# Tuning a minibinder against a bacterial four-helix bundle protein

The starting design is a 70-residue helical minibinder that lies across the helices of its target, a bacterial four-helix bundle protein.

Target sequence: MKPHQNLEVWKQSFALVKKLYILTSTFPLEERFGLISQIRRACTSIPVNIAEGAARRSDKELQQFLYIALGSASELDTLLLLATELNFLSAKEFELISIDLDSIFKLLLGFINMVKKRIKV

Starting binder: MSEEEKIQMELLLRGLRAAIKIFISSPYLQNNDKAKEVIRKMIKTFIENFGEGNLSEEDKELIKKFYELA

Predicted complex (target, then binder):
């Protein structure tokens, strides 16, 4: 596992949080406690859990936090699709965010696979 | 089931649970046919790829609530 690779997934997920807070600020206020709050919870969970895992001593704990981050990315993907179907996000906005989210998925899966191989020894 | 298939199953379940939970709490989603179809397709995809046996009782209850409101 390379330190640079771990920093990259955290950096990308942190940048995504900023983008989604800006984008969801344009959603109807009726969704403040619904869709807005759920998108913001899911996206912030990604970098928080990466950081929590990186602070742990054991690879098993690291793996647990990385799976939590991965699950949050999947929740976020679905919530963004629903926001697009409701026309709170344009199709172009969803496409651009999906590029960022797909990169985060790939980095998380790669990170999980590397940690899993270390545990199997 | 391979480890990769297990990961795909859990990712789909996480998305499905999130979608149904927000659907239950959102009159806007409950009145949007495209949102309903997204959730129906996710349920169909899960059953086709992984089978009903991989749904927990809690997941089955969420799906039941979805159909009652959809």
């Amino acid at each position: 596992m390379k330190p640079h690779q771990n920093l990259e997934v955290w950096k990308q997920s942190f940048a995504l949080v900023k983008k989604l807070y800006i984008l969801t600020s344009t959603f109807p206020l009726e969704e403040r406690f619904g869709l807005i709050s759920q998108i913001r919870r899911a996206c912030t969970s990604i970098p928080v859990n990466i950081a929590e895992g990186a602070a742990r001593r054991s690879d098993k704990e690291l793996q647990q936090f990385l799976y939590i981050a991965l699950g949050s990315a999947s929740e976020l993907d679905t919530l963004l699709l629903l926001a697009t179907e409701l026309n709170f996000l344009s199709a172009k906005e969803f496409e651009l965010i999906s590029i960022d989210l797909d990169s985060i998925f790939k980095l998380l899966l790669g990170f999980i696979n590397m940690v899993k191989k270390r545990i199997k020894v | 089931m391979s480890e990769e298939e297990k990961i795909q199953m859990e990712l789909l379940l996480r998305g499905l649970r999130a979608a149904i939970k927000i659907f239950i709490s959102s009159p806007y989603l409950q009145n949007n046919d495209k949102a309903k179809e997204v959730i129906r397709k996710m349920i169909k995809t899960f059953i086709e790829n992984f089978g009903e046996g991989n749904l927990s009782e809690e997941d089955k209850e969420l799906i039941k609530k979805f159909y009652e409101l959809a």

The binder's first helix runs from Glu3, paired with target Lys116, through Leu11 and Arg14 to Ile22, which rests near target Leu35 and Leu79. Its second and third helices cover target Glu31 and the stretch from Thr78 to Leu86.

All structures and effects here come from computation, not from experiment. Each mutant is compared with the working design, the best one up to that point.

## p.Arg14His

What happens if histidine replaces arginine in the binder's first helix?

Prediction: The change is predicted to be neutral and is not kept. Arg14 touches target Gly71 and forms a salt bridge with target Glu75, while His14 retains only Gly71. The charge pair appears dispensable, at least with histidine here.

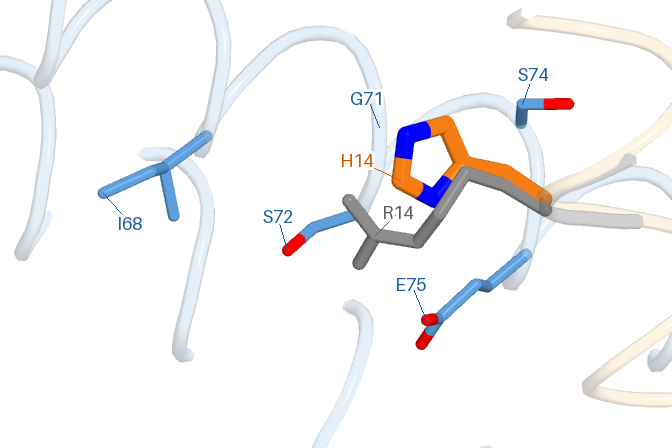
p.Arg14His near target Gly71 and Glu75, with the old side chain gray, the new one orange and target residues blue. Each close-up shows one of several predicted models, with close polar atoms joined by dashes; some don't hold up in repeat predictions, and the text doesn't count them.

## p.Val38Tyr

How does an aromatic ring fare in the third helix?

Prediction: It is expected to weaken binding greatly. Val38 sits against target Leu81, Leu82 and Glu85. Tyrosine keeps the leucines but loses Glu85, and binder Lys34 and Leu29 lose contacts too. The ring probably crowds a site suited to something compact.

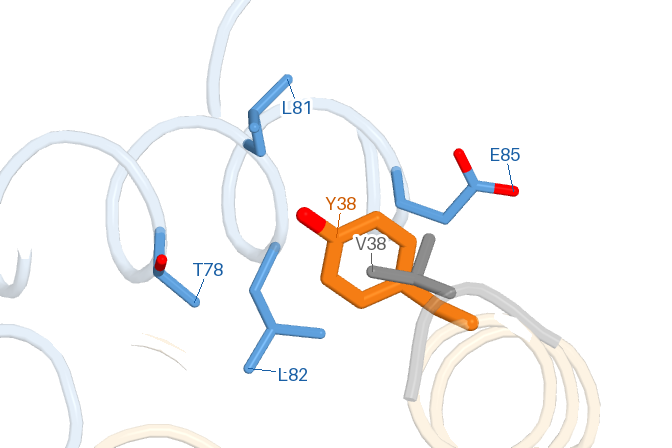
p.Val38Tyr beside target Leu81, Leu82 and Glu85.

## p.Leu11His

What does a polar ring do at binder position 11?

Prediction: This mutant ranks worse. Leu11 touches target Leu70 and Ser74. Histidine hydrogen-bonds to target Ser74 and Asp77 and reaches Phe105, but leaves Leu70, while binder Arg14 loses its salt bridge. The new polar bonds seem a poor trade for hydrophobic packing.

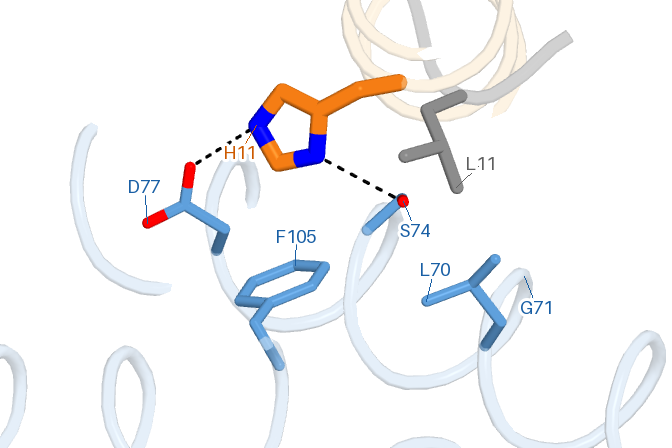
p.Leu11His among target Leu70, Ser74, Asp77 and Phe105.

## p.Arg14Gln

How does glutamine compare with arginine at binder position 14?

Prediction: Glutamine is predicted to diminish binding. Like histidine, it keeps target Gly71 and gives up Glu75, so the missing salt bridge alone cannot explain the drop. Binder Leu29 also loses target Leu82, but the cause remains unclear.

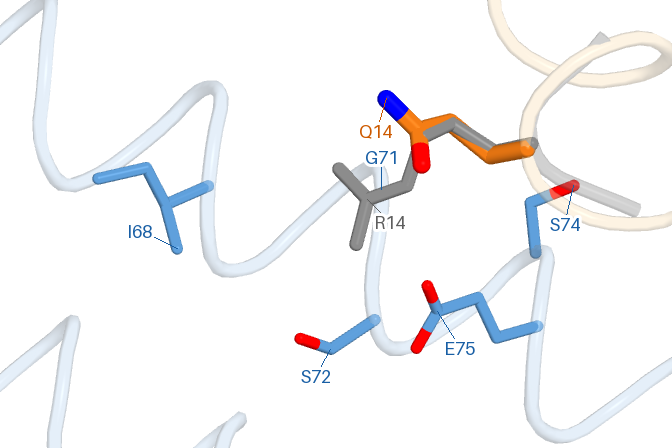
p.Arg14Gln near target Gly71 and Glu75.

## p.Glu3Arg

What follows from reversing a charge near the binder's N-terminus?

Prediction: The reversal is predicted to be strongly deleterious. Glu3 forms a salt bridge with target Lys116, whereas Arg3 puts a positive charge beside that lysine. Repulsion is the likely cause, and binder Ile7 also comes away from target Tyr67.

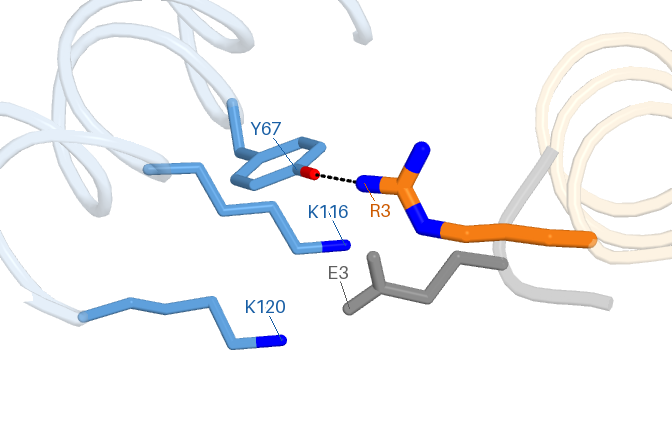
p.Glu3Arg with target Tyr67, Lys116 and Lys120.

## p.Leu29Met

What is the effect of methionine in the second helix?

Prediction: Modelled binding weakens. Met29 keeps leucine's contacts with target Leu82 and Leu86 and adds target Leu35. Meanwhile, binder Ile22 loses target Gly34 and Leu35, suggesting that the longer side chain displaces a neighbor.

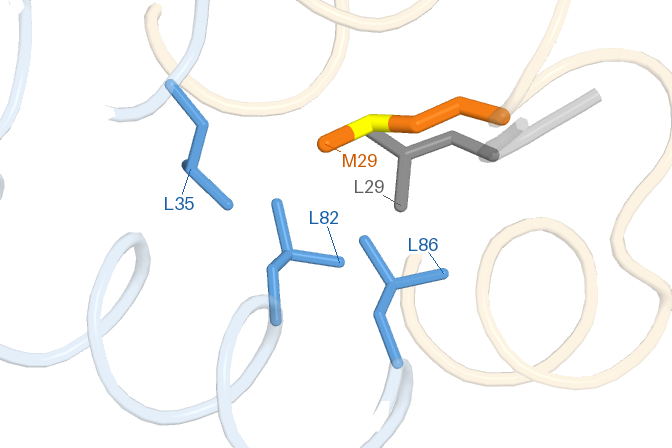
p.Leu29Met beside target Leu35, Leu82 and Leu86.

## p.Leu29Glu

And what about an acid at the same position?

Prediction: The mutant ranks far worse. The binder can no longer be placed reliably, so there are no new contacts to read. Leu29 lies against target Leu82 and Leu86, where burying a charge would probably be costly.

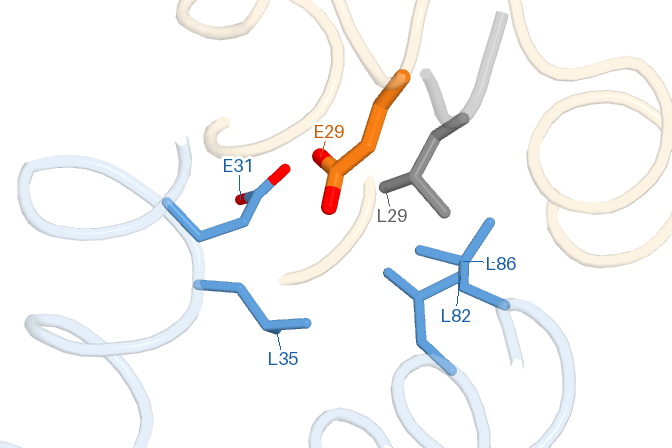
p.Leu29Glu with target Glu31, Leu35, Leu82 and Leu86.

## p.Tyr28His

What comes of exchanging one ring for another in the second helix?

Prediction: The exchange is predicted to strengthen binding, and this mutant becomes the working design. Tyr28 simply rests against target Glu31. His28 hydrogen-bonds to it and also touches target Glu30, so a smaller polar ring may suit this acidic edge. The gain comes even though binder Leu29 draws back from target Leu82 and Leu86, and binder Ile7 from Tyr67.

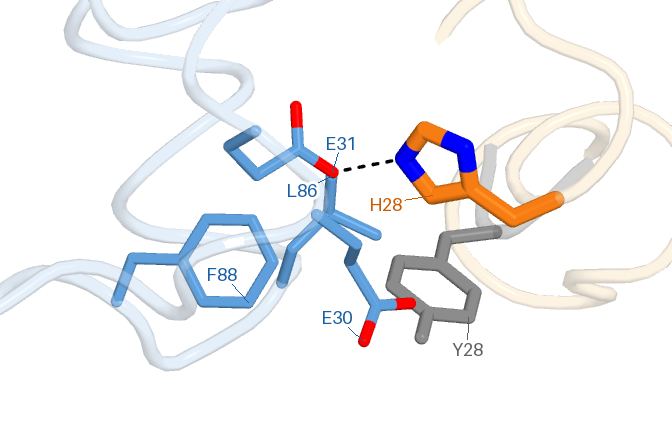
p.Tyr28His near target Glu30, Glu31 and Phe88.

## p.Leu29Ala

With His28 in place, what does shortening its neighbor do?

Prediction: Alanine is predicted to be beneficial and is carried forward. By now Leu29 only grazes target Glu31 and Leu86. Ala29 settles against Leu86, binder Ile22 gains target Leu79 and Leu82, and binder Ile7 regains Tyr67. Removing underused bulk may let the helices seat more closely.

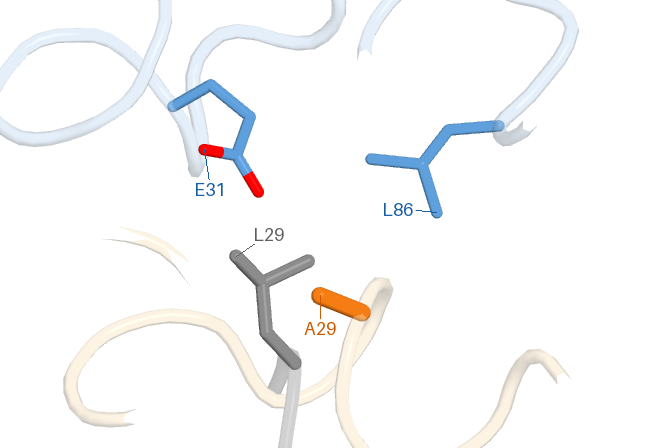
p.Leu29Ala beside target Glu31 and Leu86.

## p.Ile22Leu

Does the branching of binder residue 22 matter?

Prediction: The swap is expected to leave binding about the same, so isoleucine stays. Both isomers touch target Gly34, Leu35, Gln38, Leu79 and Leu82. This largely hydrophobic hollow seems to accept either shape.

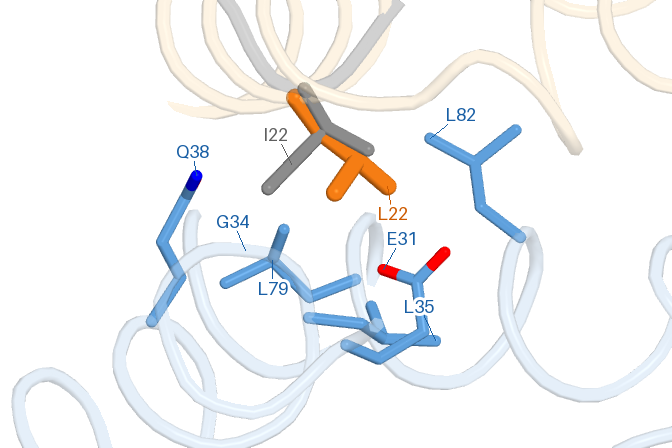
p.Ile22Leu among target Gly34, Leu35, Gln38, Leu79 and Leu82.

## p.Ala35Val

How does a slightly larger side chain fare at binder position 35?

Prediction: Valine is predicted to boost binding and joins the working design. Ala35 only skims target Leu82, Glu85 and Leu86, while Val35 nestles against both leucines. Its extra methyl groups plausibly fill a hydrophobic gap, although binder Ala29 gives up Leu86.

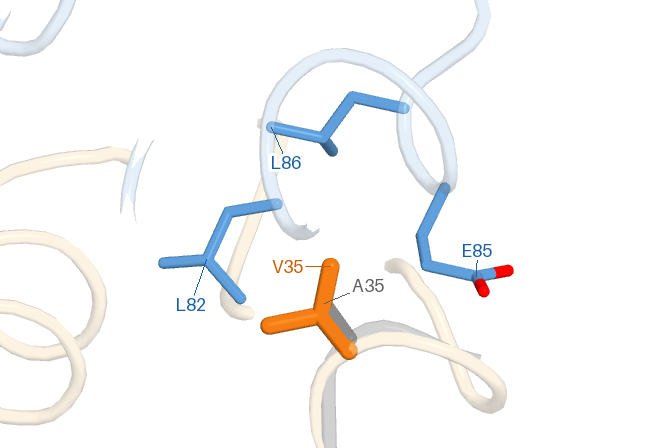
p.Ala35Val beside target Leu82, Glu85 and Leu86.

## p.Leu11Thr

What if binder Leu11 becomes small and polar?

Prediction: The change is predicted to be deleterious. Threonine preserves the backbone hydrogen bond to target Ser74 but no longer reaches target Leu70, and binder Glu3 gains a hydrogen bond to Tyr67. Histidine lost Leu70 too, which suggests that this hydrophobic contact matters.

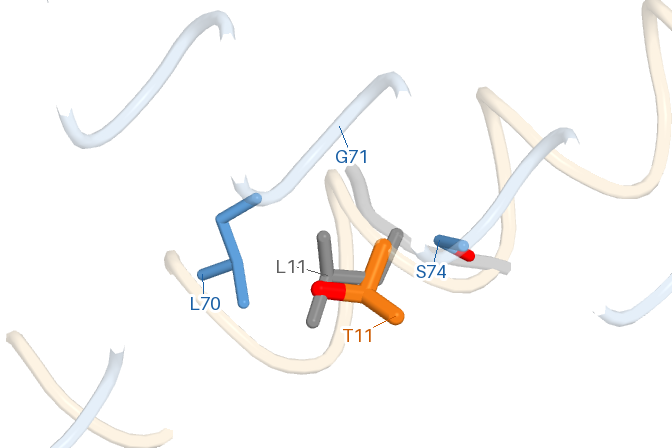
p.Leu11Thr with target Leu70, Gly71 and Ser74.

## p.Ala18Arg

What does a long, positive side chain do at binder position 18?

Prediction: Predicted binding falls sharply. Ala18 fits against target Glu75 and Leu79, and with arginine no dependable arrangement of the complex emerges. Although Glu75 offers an opposite charge, there is probably too little room.

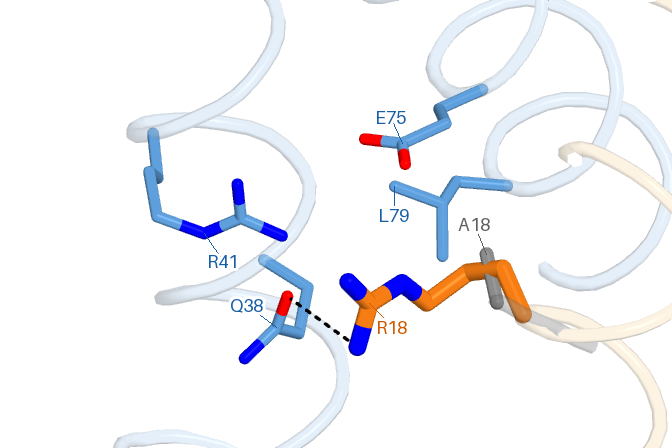
p.Ala18Arg near target Gln38, Arg41, Glu75 and Leu79.

## p.Arg14His in the current working design

How does this change behave alongside His28, Ala29 and Val35?

Prediction: It again ranks about level, and arginine stays. As before, histidine keeps target Gly71 and forfeits the salt bridge to Glu75, so the tolerance holds in both backgrounds.

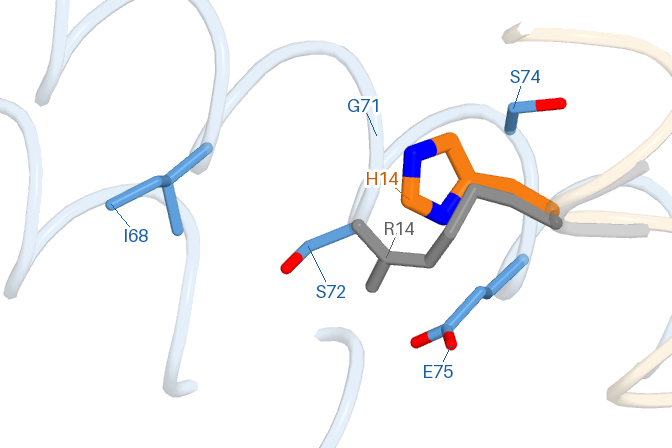
p.Arg14His with target Gly71, Ser74 and Glu75.

## p.Gly15Tyr

What happens when a glycine in the first helix gains a ring?

Prediction: Tyrosine is predicted to diminish binding severely. Gly15 makes only glancing contact with target Ser74, Glu75 and Thr78, and the mutant's position on the target is too uncertain to interpret. Glycine likely allows the helices a close approach that tyrosine blocks.

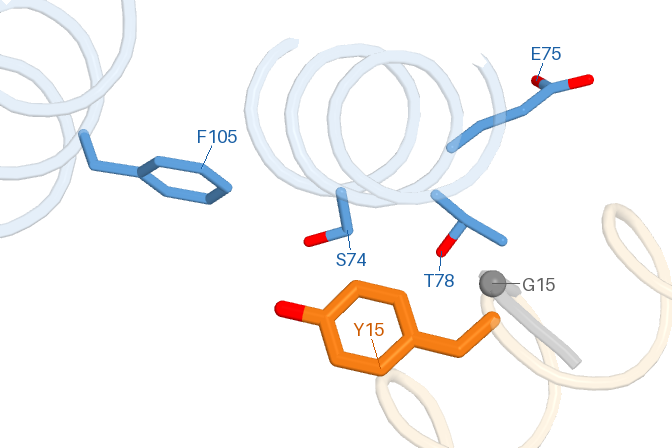
p.Gly15Tyr near target Ser74, Glu75, Thr78 and Phe105.

## p.Ala19Thr

What about a modest enlargement one turn further along?

Prediction: This mutant ranks much worse. Both alanine and threonine only brush target Thr78 and Leu82, but elsewhere binder Ile22 loses target Leu79, and binder Val38 loses Leu81 and Leu82. The branched, polar side chain may disturb the surrounding packing.

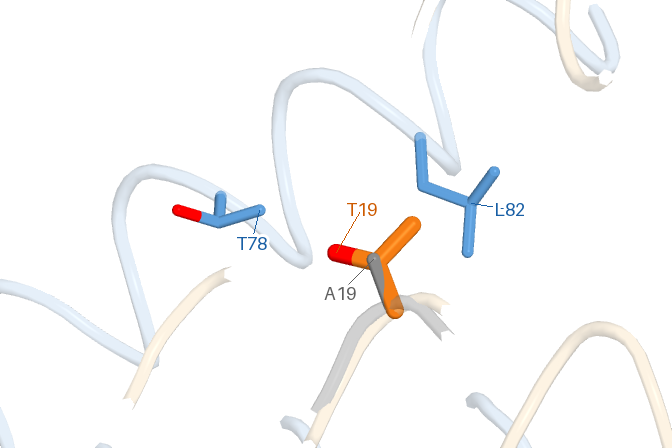
p.Ala19Thr beside target Thr78 and Leu82.

## p.Asn32Ser

How does serine compare with asparagine in the loop before the third helix?

Prediction: The effect is predicted to be neutral, and asparagine remains. Asn32 hydrogen-bonds to the backbone of target Glu85 and touches Leu86, whereas serine hardly reaches either. These loop contacts apparently contribute little.

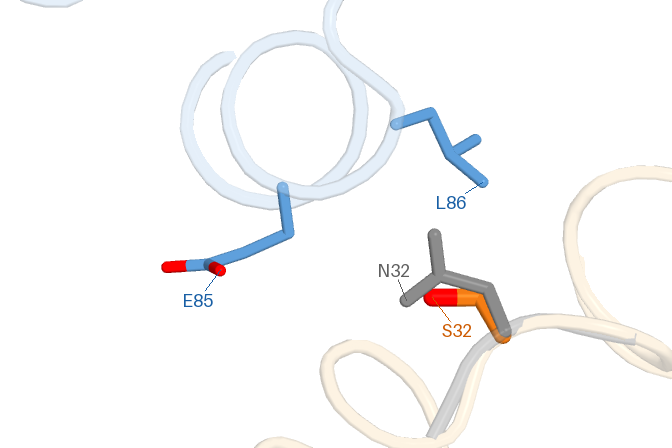
p.Asn32Ser near target Glu85 and Leu86.

## p.Lys21Arg

What does trading one basic residue for another do in the first helix?

Prediction: No real difference in binding is expected, so lysine stays. Neither side chain makes lasting contact with the target, and the charge is unchanged, which fits the flat result.

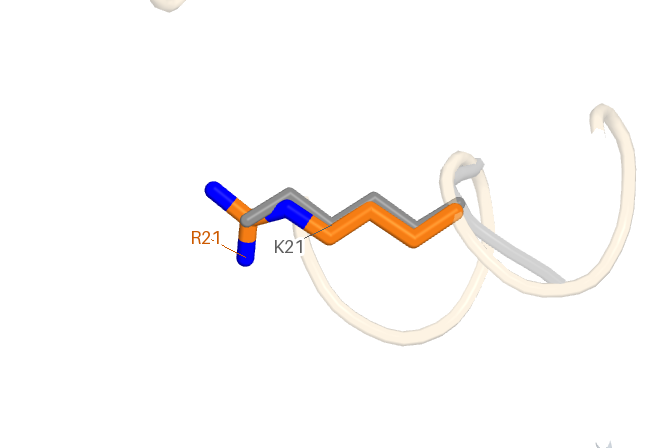
p.Lys21Arg, with no target residue close enough to be drawn.

## p.Ile7Leu

How does leucine fare at binder position 7?

Prediction: The mutant ranks about the same and is not adopted. Ile7 leans on target Tyr67, and Leu7 keeps that contact while adding Leu70. An extra contact evidently need not improve a design.

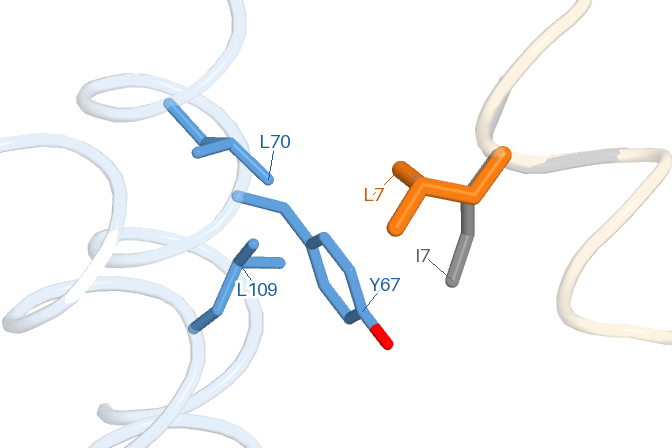
p.Ile7Leu with target Tyr67, Leu70 and Leu109.

## The resulting design

The best design carries p.Tyr28His, p.Leu29Ala and p.Ala35Val. It ranks far better than the start, and its interface is modelled with confidence.

Final binder: MSEEEKIQMELLLRGLRAAIKIFISSPHAQNNDKVKEVIRKMIKTFIENFGEGNLSEEDKELIKKFYELA

In this model, His28 touches target Glu30 and Phe88, and the hydrogen bond to target Glu31 comes from binder Ser26 instead. The bond His28 first made may therefore not be its lasting contribution.

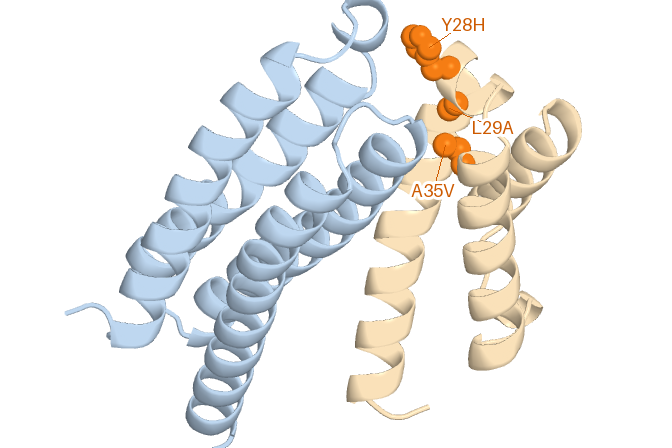
The final complex, with the target pale blue, the binder pale orange and side chains that differ from the start as orange spheres.

## What this target wants from a binder

The predictions favor closely fitted hydrophobic contacts. On the binder, that means leucine at 11 to reach target Leu70, isoleucine or leucine at 7 against Tyr67 and at 22 by Leu35 and Leu79, and compact valines at 35 and 38 over Leu81, Leu82 and Leu86. Polar replacements at 11 and tyrosine at 38 are disfavored.

They also favor small residues at binder Gly15, Ala18 and Ala19, facing the target helix around Glu75 and Thr78, where each enlargement tried carries a heavy predicted cost. Position 29 does well as alanine once His28 is present, while methionine and especially glutamate fare poorly beside the original Tyr28.

Toward the edges, the models prefer histidine at binder position 28, near target Glu30 and Glu31, and glutamate at 3, where a positive charge facing Lys116 is best avoided. Position 14 accepts arginine or histidine better than glutamine, and positions 21 and 32 tolerate the conservative changes tried.